# Designing a minibinder for a Salicibibacter DUF2507 protein

The target was the DUF2507 domain-containing protein from *Salicibibacter halophilus*.

Target sequence: MGGKLLARKTPLDDIEEIPSFFERAGWGKIEKQKESKTQWKYELQLMSDEKKPAFSRHLEAGFLAGQFELLYGTVAEATMEKKRNGIKLHIHIDPF

Starting minibinder: SYERKAAIARSKLERLRSRVENILRNRGGEVPPSLVRRVEELLRQIERVVREVERLVSRPRRDERRLERDFDRLIDLFAAANKVVRRMPQ

Here is the predicted structure of the unmutated complex.
């Protein structure tokens, strides 16, 4: 199941609910680092060194993009950058 | 280009207006009056900013700083309107 599809089936009322959803889903601890009118940067802390490594987090990235699409009514894209202690997630919208 | 962005903003406004009109026509009796007032106020604000953007892009010399502020405001206004519409029965 793709992340954007999951977001449509589990829409959040506010993007501020994202950290609590990630905790409940077992996806890890995520924290907003920076935002602008069209971009948001999050850091996802790796909770486990077992399981799937950072490169397998496409579901989580797609879920974020999907929530922003629902909020802003426009296409959103998420990109990932691997870091030593986690993953940087960059969400971008192009509303015009 | 700013002309393209202005055209997109106008198109988004017209689609949003049509969506609201359809909701109110089909299920208006189920929509709290406060939500109706809020979305109509937001639509009026969006219209005013879109008109200003359209004026600014038609000028020979462009006030890019003002255009950027207006588009930033439109982002916020559209997001606020979408949030209100999501609370309506559909």
């Amino acid at each position: 199941m793709g992340g954007k599809l999951l977001a449509r089936k589990t829409p959040l009322d506010d993007i501020e609910e994202i950290p609590s959803f990630f905790e409940r889903a077992g996806w890890g601890k995520i924290e907003k680092q920076k935002e602008s009118k069209t971009q948001w940067k999050y850091e996802l802390q790796l909770m486990s060194d077992e399981k799937k490594p950072a490169f397998s987090r496409h579901l989580e990235a797609g879920f974020l993009a999907g929530q922003f699409e629902l909020l802003y009514g426009t296409v959103a894209e998420a990109t990932m950058e691997k870091k030593r202690n986690g993953i940087k997630l960059h969400i971008h919208i192009d509303p015009f | 280009s700013y002309e393209r962005k202005a055209a997109i903003a106008r198109s988004k406004l017209e689609r949003l207006r049509s969506r609201v009109e359809n909701i109110l026509r089909n299920r208006g009796g189920e929509v709290p009056p406060s939500l109706v007032r809020r979305v109509e106020e937001l639509l009026r604000q969006i219209e005013r900013v879109v008109r200003e953007v359209e004026r600014l892009v038609s000028r020979p010399r462009r006030d890019e700083r003002r255009l950027e502020r207006d588009f930033d405001r439109l982002i916020d206004l559209f997001a606020a309107a979408n949030k209100v519409v999501r609370r309506m029965p559909q």

Every structure and outcome here comes from computational prediction, not from measurement.

## Helix 3 and the target's Y72 region

The first variant combined the binder mutations I8D, V49A and N82R. In the starting design, I8 on helix 1 lay against the target's F96, V49 on helix 2 had no consistent contact with the target, and N82 on helix 3 only grazed target residues L71, Y72 and G73. Together the mutations were predicted to boost binding, and this variant became the current lead.

The binder shifted, with R82 hydrogen bonding to the backbone of target Y72 and resting against T74. D8 still touched F96, and A49 stayed out of the interface. Binder residues K12 and D72 gained salt bridges to the target's D94 and K37, respectively, while some contacts disappeared, including K12's hydrogen bond to the backbone of target P95. Arginine's longer reach may have helped, but none of these mutations was tested alone.

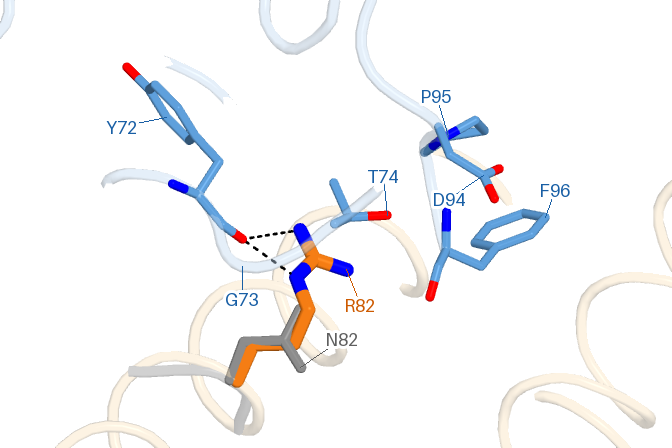
N82R near target Y72, G73, T74 and D94 to F96, with the old binder laid onto the new pose, the old side chain gray, the new one orange and target residues blue. Only one of the repeated predictions is pictured each time, with dashes for its possible hydrogen bonds; the description keeps to bonds found in a majority of the models.

Next came I75L, D76E and R86E, all on helix 3. I75 had nestled among the target's K37, T38, P95 and F96, D76 had formed a salt bridge with K37, and R86 had hydrogen bonded to the backbone of target L70 and L71. This was a far poorer predicted binder, and it was dropped. It could not be placed reliably on the target, so there were no new contacts to inspect. Altered shape at 75, extra length at 76 and reversed charge at 86 were all possible causes.

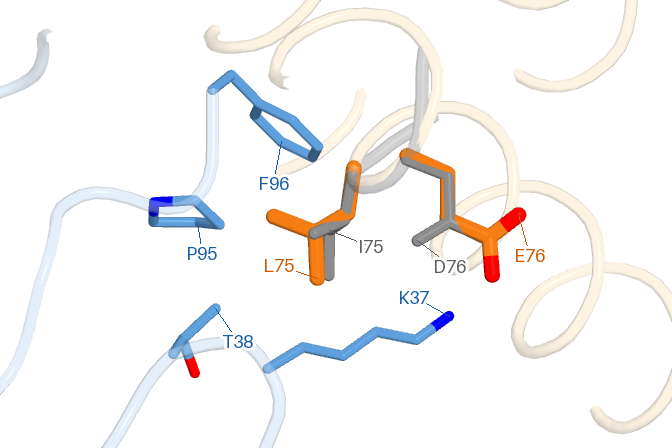
I75L and D76E laid onto the earlier pose, beside target K37, T38, P95 and F96.

R86L changed just the arginine that bonded to the target backbone at L70 and L71. The mutation was predicted to boost binding and was carried into the current lead. A leucine side chain cannot make those hydrogen bonds, and L86 instead settled against target G73. Elsewhere, binder I75 lost touch with target T38, and D72 kept its salt bridge to K37 but no longer packed against it. A compact nonpolar group may suit this spot because, unlike a charged one, it pays little to shed water as it meets the target.

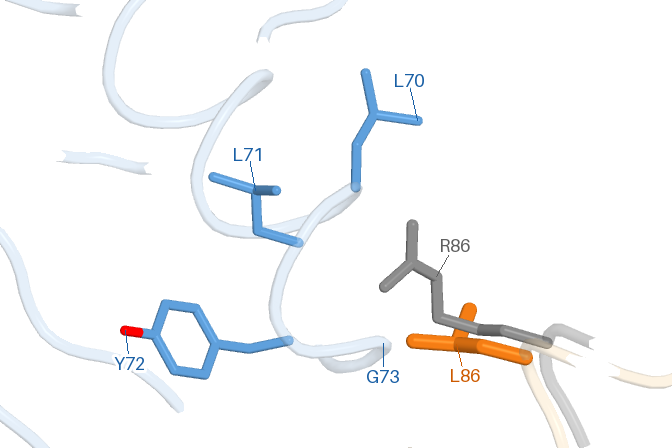
R86L beside target L70, L71, Y72 and G73.

## Around the target's terminal F96

K12R, L74K and F78V altered three binder residues that all touched F96, the last residue of the target chain. K12 also held the salt bridge to target D94. The combination was predicted to diminish binding sharply and was not kept. No dependable complex emerged. Adding a charge at 74 and shrinking the side chain at 78 could both have spoiled the nonpolar surroundings of the F96 ring, though their effects could not be separated from that of K12R.

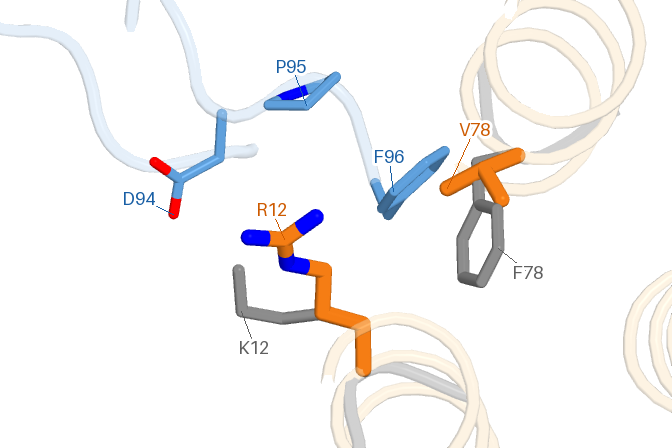
K12R and F78V laid onto the earlier pose, with target D94, P95 and F96.

Another variant carried D8V, A49V and R82N. In the current lead, D8 touched target F96, A49 made no lasting contact, and R82 engaged the target's Y72 backbone and T74. The result was a much poorer predicted binder, so the current lead stood.

The binder moved, and N82 bonded to the backbone of target L71, while V8 still met F96. The salt bridges from binder K12 to target D94 and from binder D72 to target K37 both vanished. These were the bridges gained when the same three positions first changed, which suggests that this group of residues helped set how the binder sat on the target.

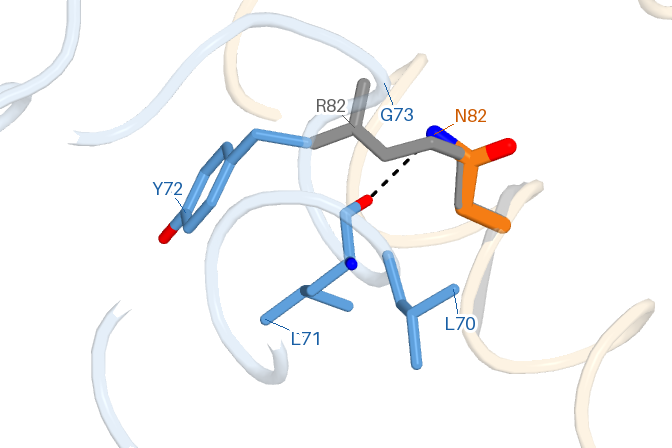
R82N near target L70, L71, Y72 and G73, with the old binder laid onto the new pose.

## Charged residues at the rim and beyond

E64R reversed the charge of a helix 3 residue that had no persistent contact with the target. Predicted binding was essentially unchanged, and the current lead kept E64. The arginine found no partner on the target either, so this position was probably too remote for its charge to matter much.

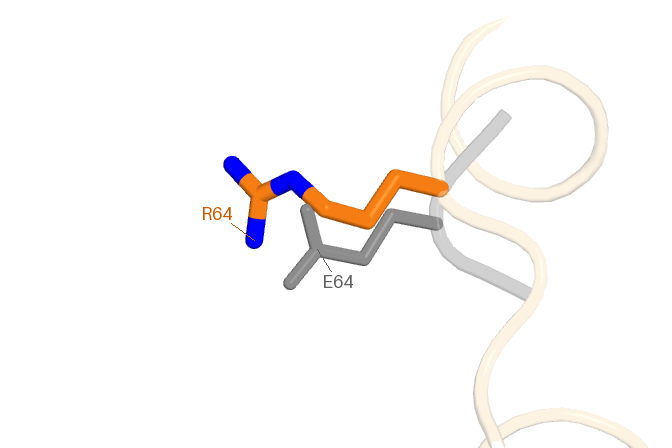
E64R on the binder, with no target residue near enough to draw.

R19E made the opposite charge swap on helix 1, at a residue that only brushed target G73. It was predicted to diminish binding greatly, and R19 stayed. E19 made no steady contact, and the binder slid into a different pose. R82 lost its hold on target Y72 and T74, and K12 traded its bridge to target D94 for a hydrogen bond to the G73 backbone. So faint an original contact does not explain so large a loss, although a negative charge might be unwelcome near the backbone oxygens of this target loop.

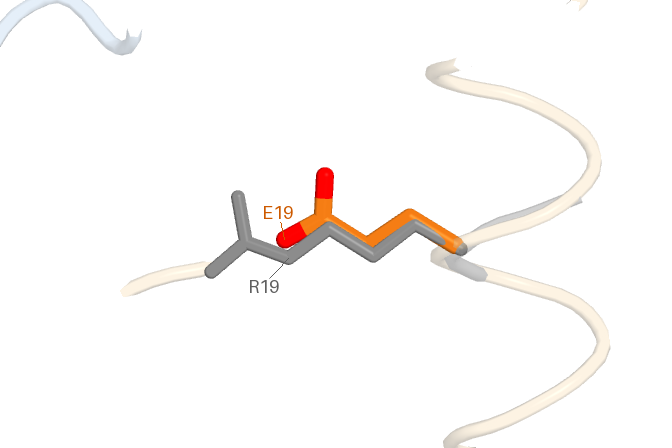
R19E with the old binder laid onto the new pose and no target residue close enough to show.

K5I, D8I and R82E were then tried together. K5 had skimmed target F96, D8 had rested on it, and R82 had bonded to the target's Y72 backbone while lying against T74. This variant was a far poorer predicted binder and was set aside without a trustworthy pose. Glutamate cannot donate a hydrogen bond to a backbone oxygen as arginine can, which offers one explanation, but the helix 1 mutations may also have contributed.

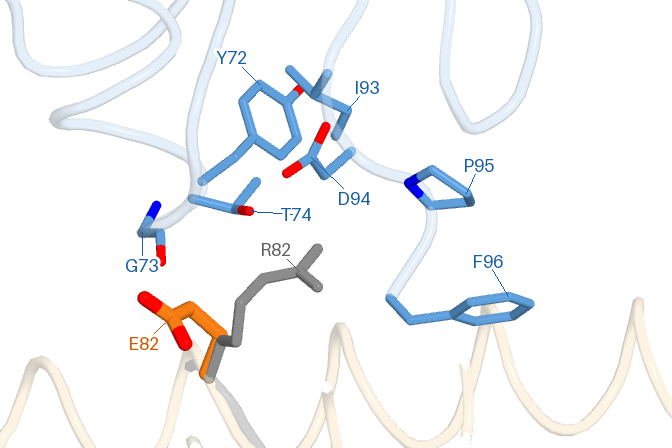
R82E laid onto the earlier pose, near target Y72 to T74 and I93 to F96.

## The surface spanning target K37, P95 and F96

I75M replaced the binder isoleucine that sat against the target's K37, P95 and F96. This single mutation was predicted to diminish binding severely, and it was discarded. The prediction settled on no clear arrangement of the two proteins. Methionine is also hydrophobic, but it is longer and more flexible, so the site seemed to need a particular shape as well as a greasy side chain.

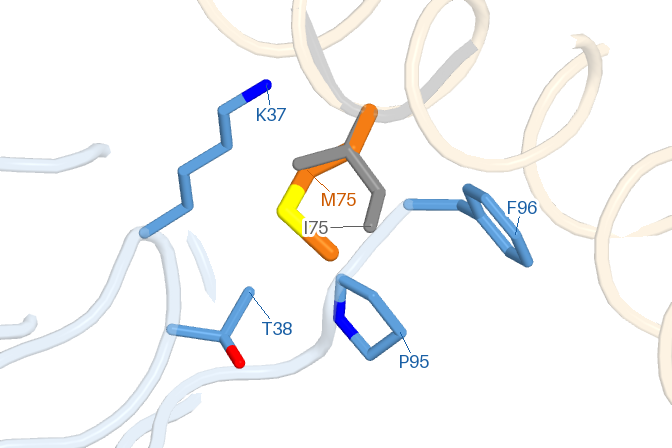
I75M laid onto the earlier pose, among target K37, T38, P95 and F96.

The next variant brought together F71L, I75W and D76M on helix 3. F71 had made only glancing contact with target F96, I75 had touched K37, P95 and F96, and D76 had paired with the charge on K37. A much poorer predicted binder resulted, leaving the current lead in place. With no reliable pose, the cause could only be inferred: tryptophan may have been too bulky at 75, and methionine at 76 could not form a salt bridge.

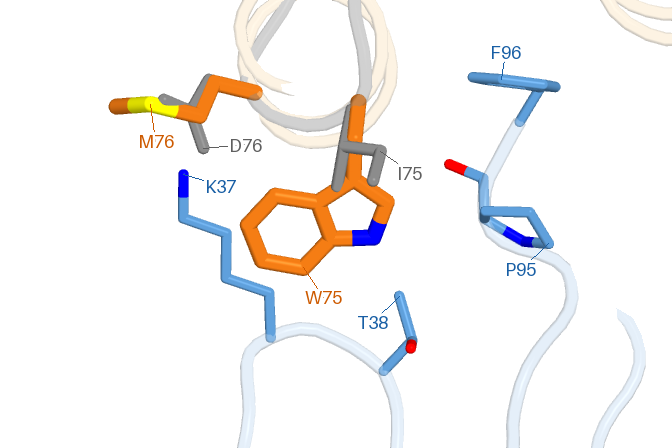
I75W and D76M laid onto the earlier pose, with target K37, T38, P95 and F96.

On helix 1, A9F put an aromatic ring where alanine's methyl group had met target F96. The mutation was predicted to diminish binding by a wide margin and was not adopted. No convincing complex was found. Aromatic rings often pack well together, but they need room, and the small alanine was probably what allowed F96 to come so close to the helix.

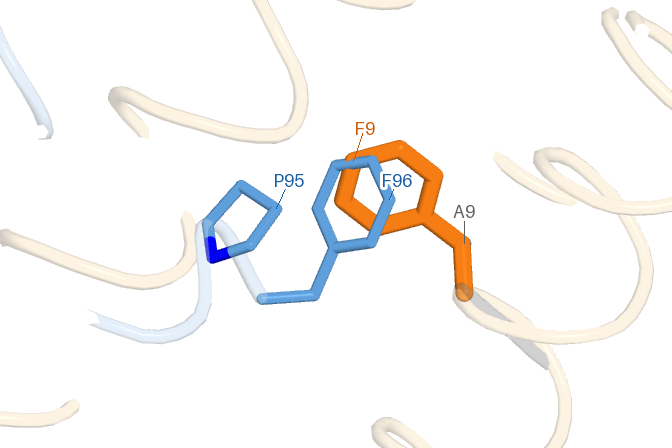
A9F laid onto the earlier pose, next to target P95 and F96.

I75L was then tested by itself, again at the binder position touching target K37, P95 and F96. It gave a far poorer predicted binder, so isoleucine remained. The variant had no well-defined pose. Leucine has the same atoms as isoleucine but branches one carbon farther from the backbone. Taken with the methionine result, this suggested that the fit depended on isoleucine's exact shape. It also showed that I75L alone could have accounted for the loss in the earlier triple variant that contained it.

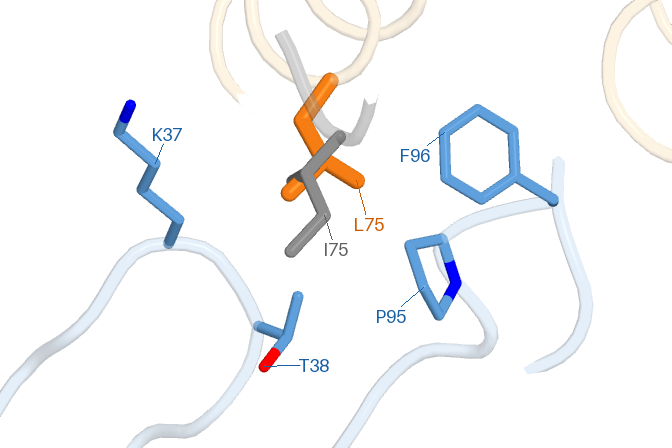
I75L beside target K37, T38, P95 and F96.

D76Q exchanged a binder aspartate for a neutral amide. The aspartate had both leaned on target K37 and formed a salt bridge with it. The swap was predicted to diminish binding steeply and was left behind, with the binder's position on the target uncertain. Glutamine can hydrogen bond to lysine, but it is longer than aspartate and has no negative charge, so the missing ion pair was a likely cause.

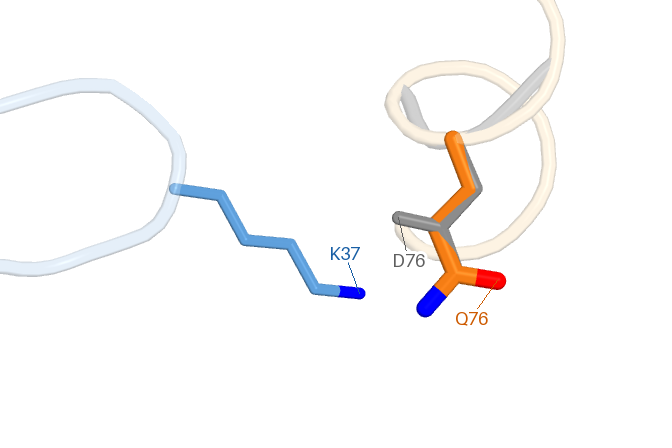
D76Q laid onto the earlier pose, next to target K37.

A related variant combined D8N, D72E and D76Q. Of these binder aspartates, D8 had touched target F96, while D72 and D76 had both bridged to target K37. It was a much poorer predicted binder than the current lead and was rejected. Again, no pose could be trusted. Because D76Q had caused a large loss by itself, the result said little about whether D8N or D72E would be tolerated.

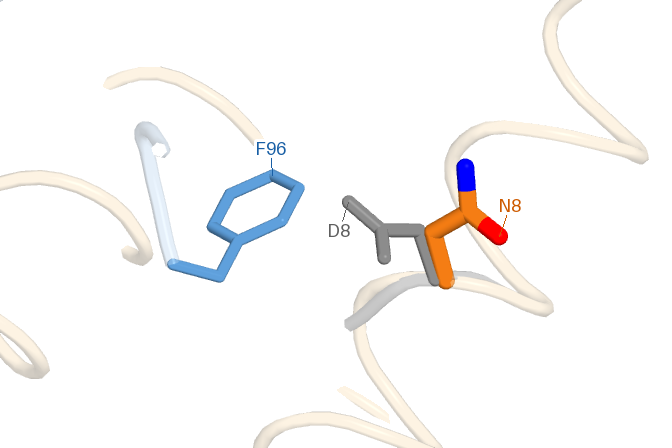
D8N laid onto the earlier pose, beside target F96.

## Along the target's tail, D94 to F96

F71Q, F78W and R82K changed three residues of helix 3. F71 had lightly touched target F96, F78 had pressed against it, and R82 had reached the target's Y72 backbone and T74. Together they were predicted to diminish binding heavily, and none was retained. The predicted complex was too uncertain to read contacts from. Tryptophan might have crowded F96, and lysine, despite keeping the charge, lacks arginine's broad hydrogen-bonding group. The loss of the ring at 71 could also have mattered.

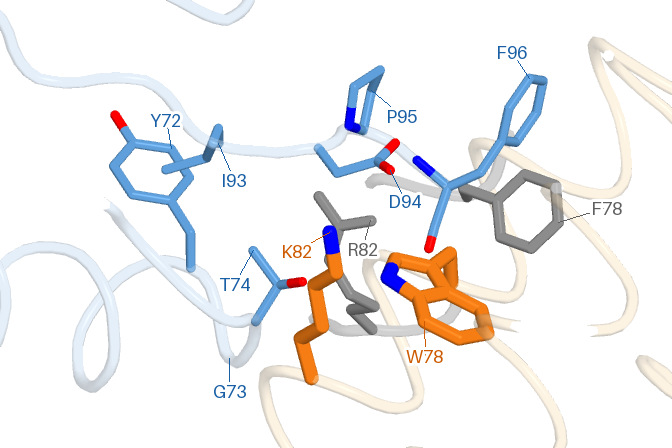
R82K and F78W near target Y72 to T74 and I93 to F96.

K12G removed the side chain of the helix 1 lysine that formed a salt bridge with target D94 and lay against F96. The variant was a better predicted binder and became the current lead.

G12 scarcely reached F96, and binder residues D8 and L74 also stopped packing against it. However, binder R15 took over the salt bridge to D94 and hydrogen bonded to the F96 backbone, while binder R19 gained a hydrogen bond to the backbone of target G73. Glycine usually destabilizes a helix, but here removing the lysine may have made room for the target's tail to meet R15, about one turn along.

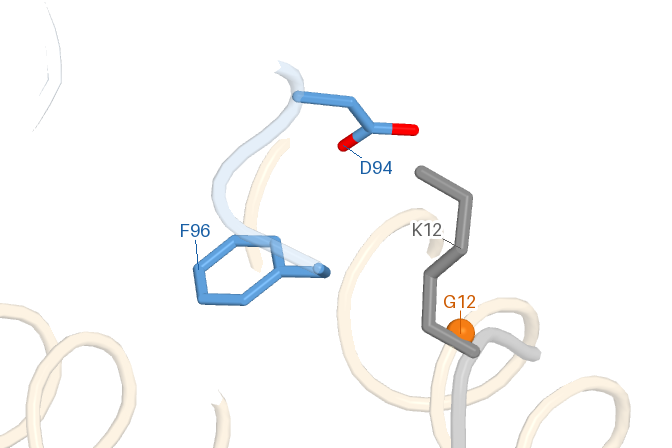
K12G beside target D94 and F96.

## The interface as a whole

The K12G variant was the best design overall and a far better predicted binder than the starting sequence, with a confidently modelled interface. It carried I8D, K12G, V49A, N82R and R86L.

Final sequence: SYERKAADARSGLERLRSRVENILRNRGGEVPPSLVRRVEELLRQIERAVREVERLVSRPRRDERRLERDFDRLIDLFAAARKVVLRMPQ

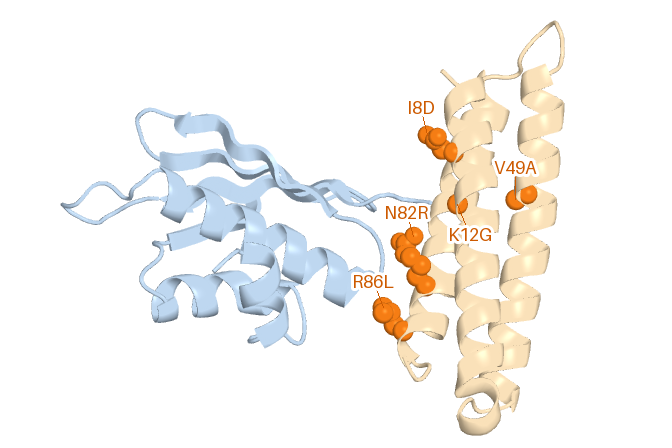
The final complex, with the target pale blue, the binder pale orange and side chains that differ from the start shown as orange spheres.

The predictions favored a closely fitted nonpolar seat for the target's F96, built from a small alanine at binder position 9, isoleucine at 75 and phenylalanine at 78. Beside it, they favored aspartates at 72 and 76 to pair with target K37. Single mutations supported the choices at 9, 75 and 76, whereas the case for 72 and 78 rested on modelled contacts and combined mutations.

Around that core, the preferred design used arginines to reach the target's backbone: R15 to F96, along with its salt bridge to D94, R19 to G73, and R82 to Y72 and P95. Glycine was preferred to lysine at binder position 12, and leucine to arginine at 86, where it ended up against target Y72 and G73. In both cases, giving up an attractive-looking polar contact improved predicted binding.

The predictions argued against a bulky ring at binder position 9, a negative charge at 19, a neutral replacement at 76, and even close relatives of isoleucine at 75. Every variant that replaced R82 was also a much poorer predicted binder, although each carried other mutations too.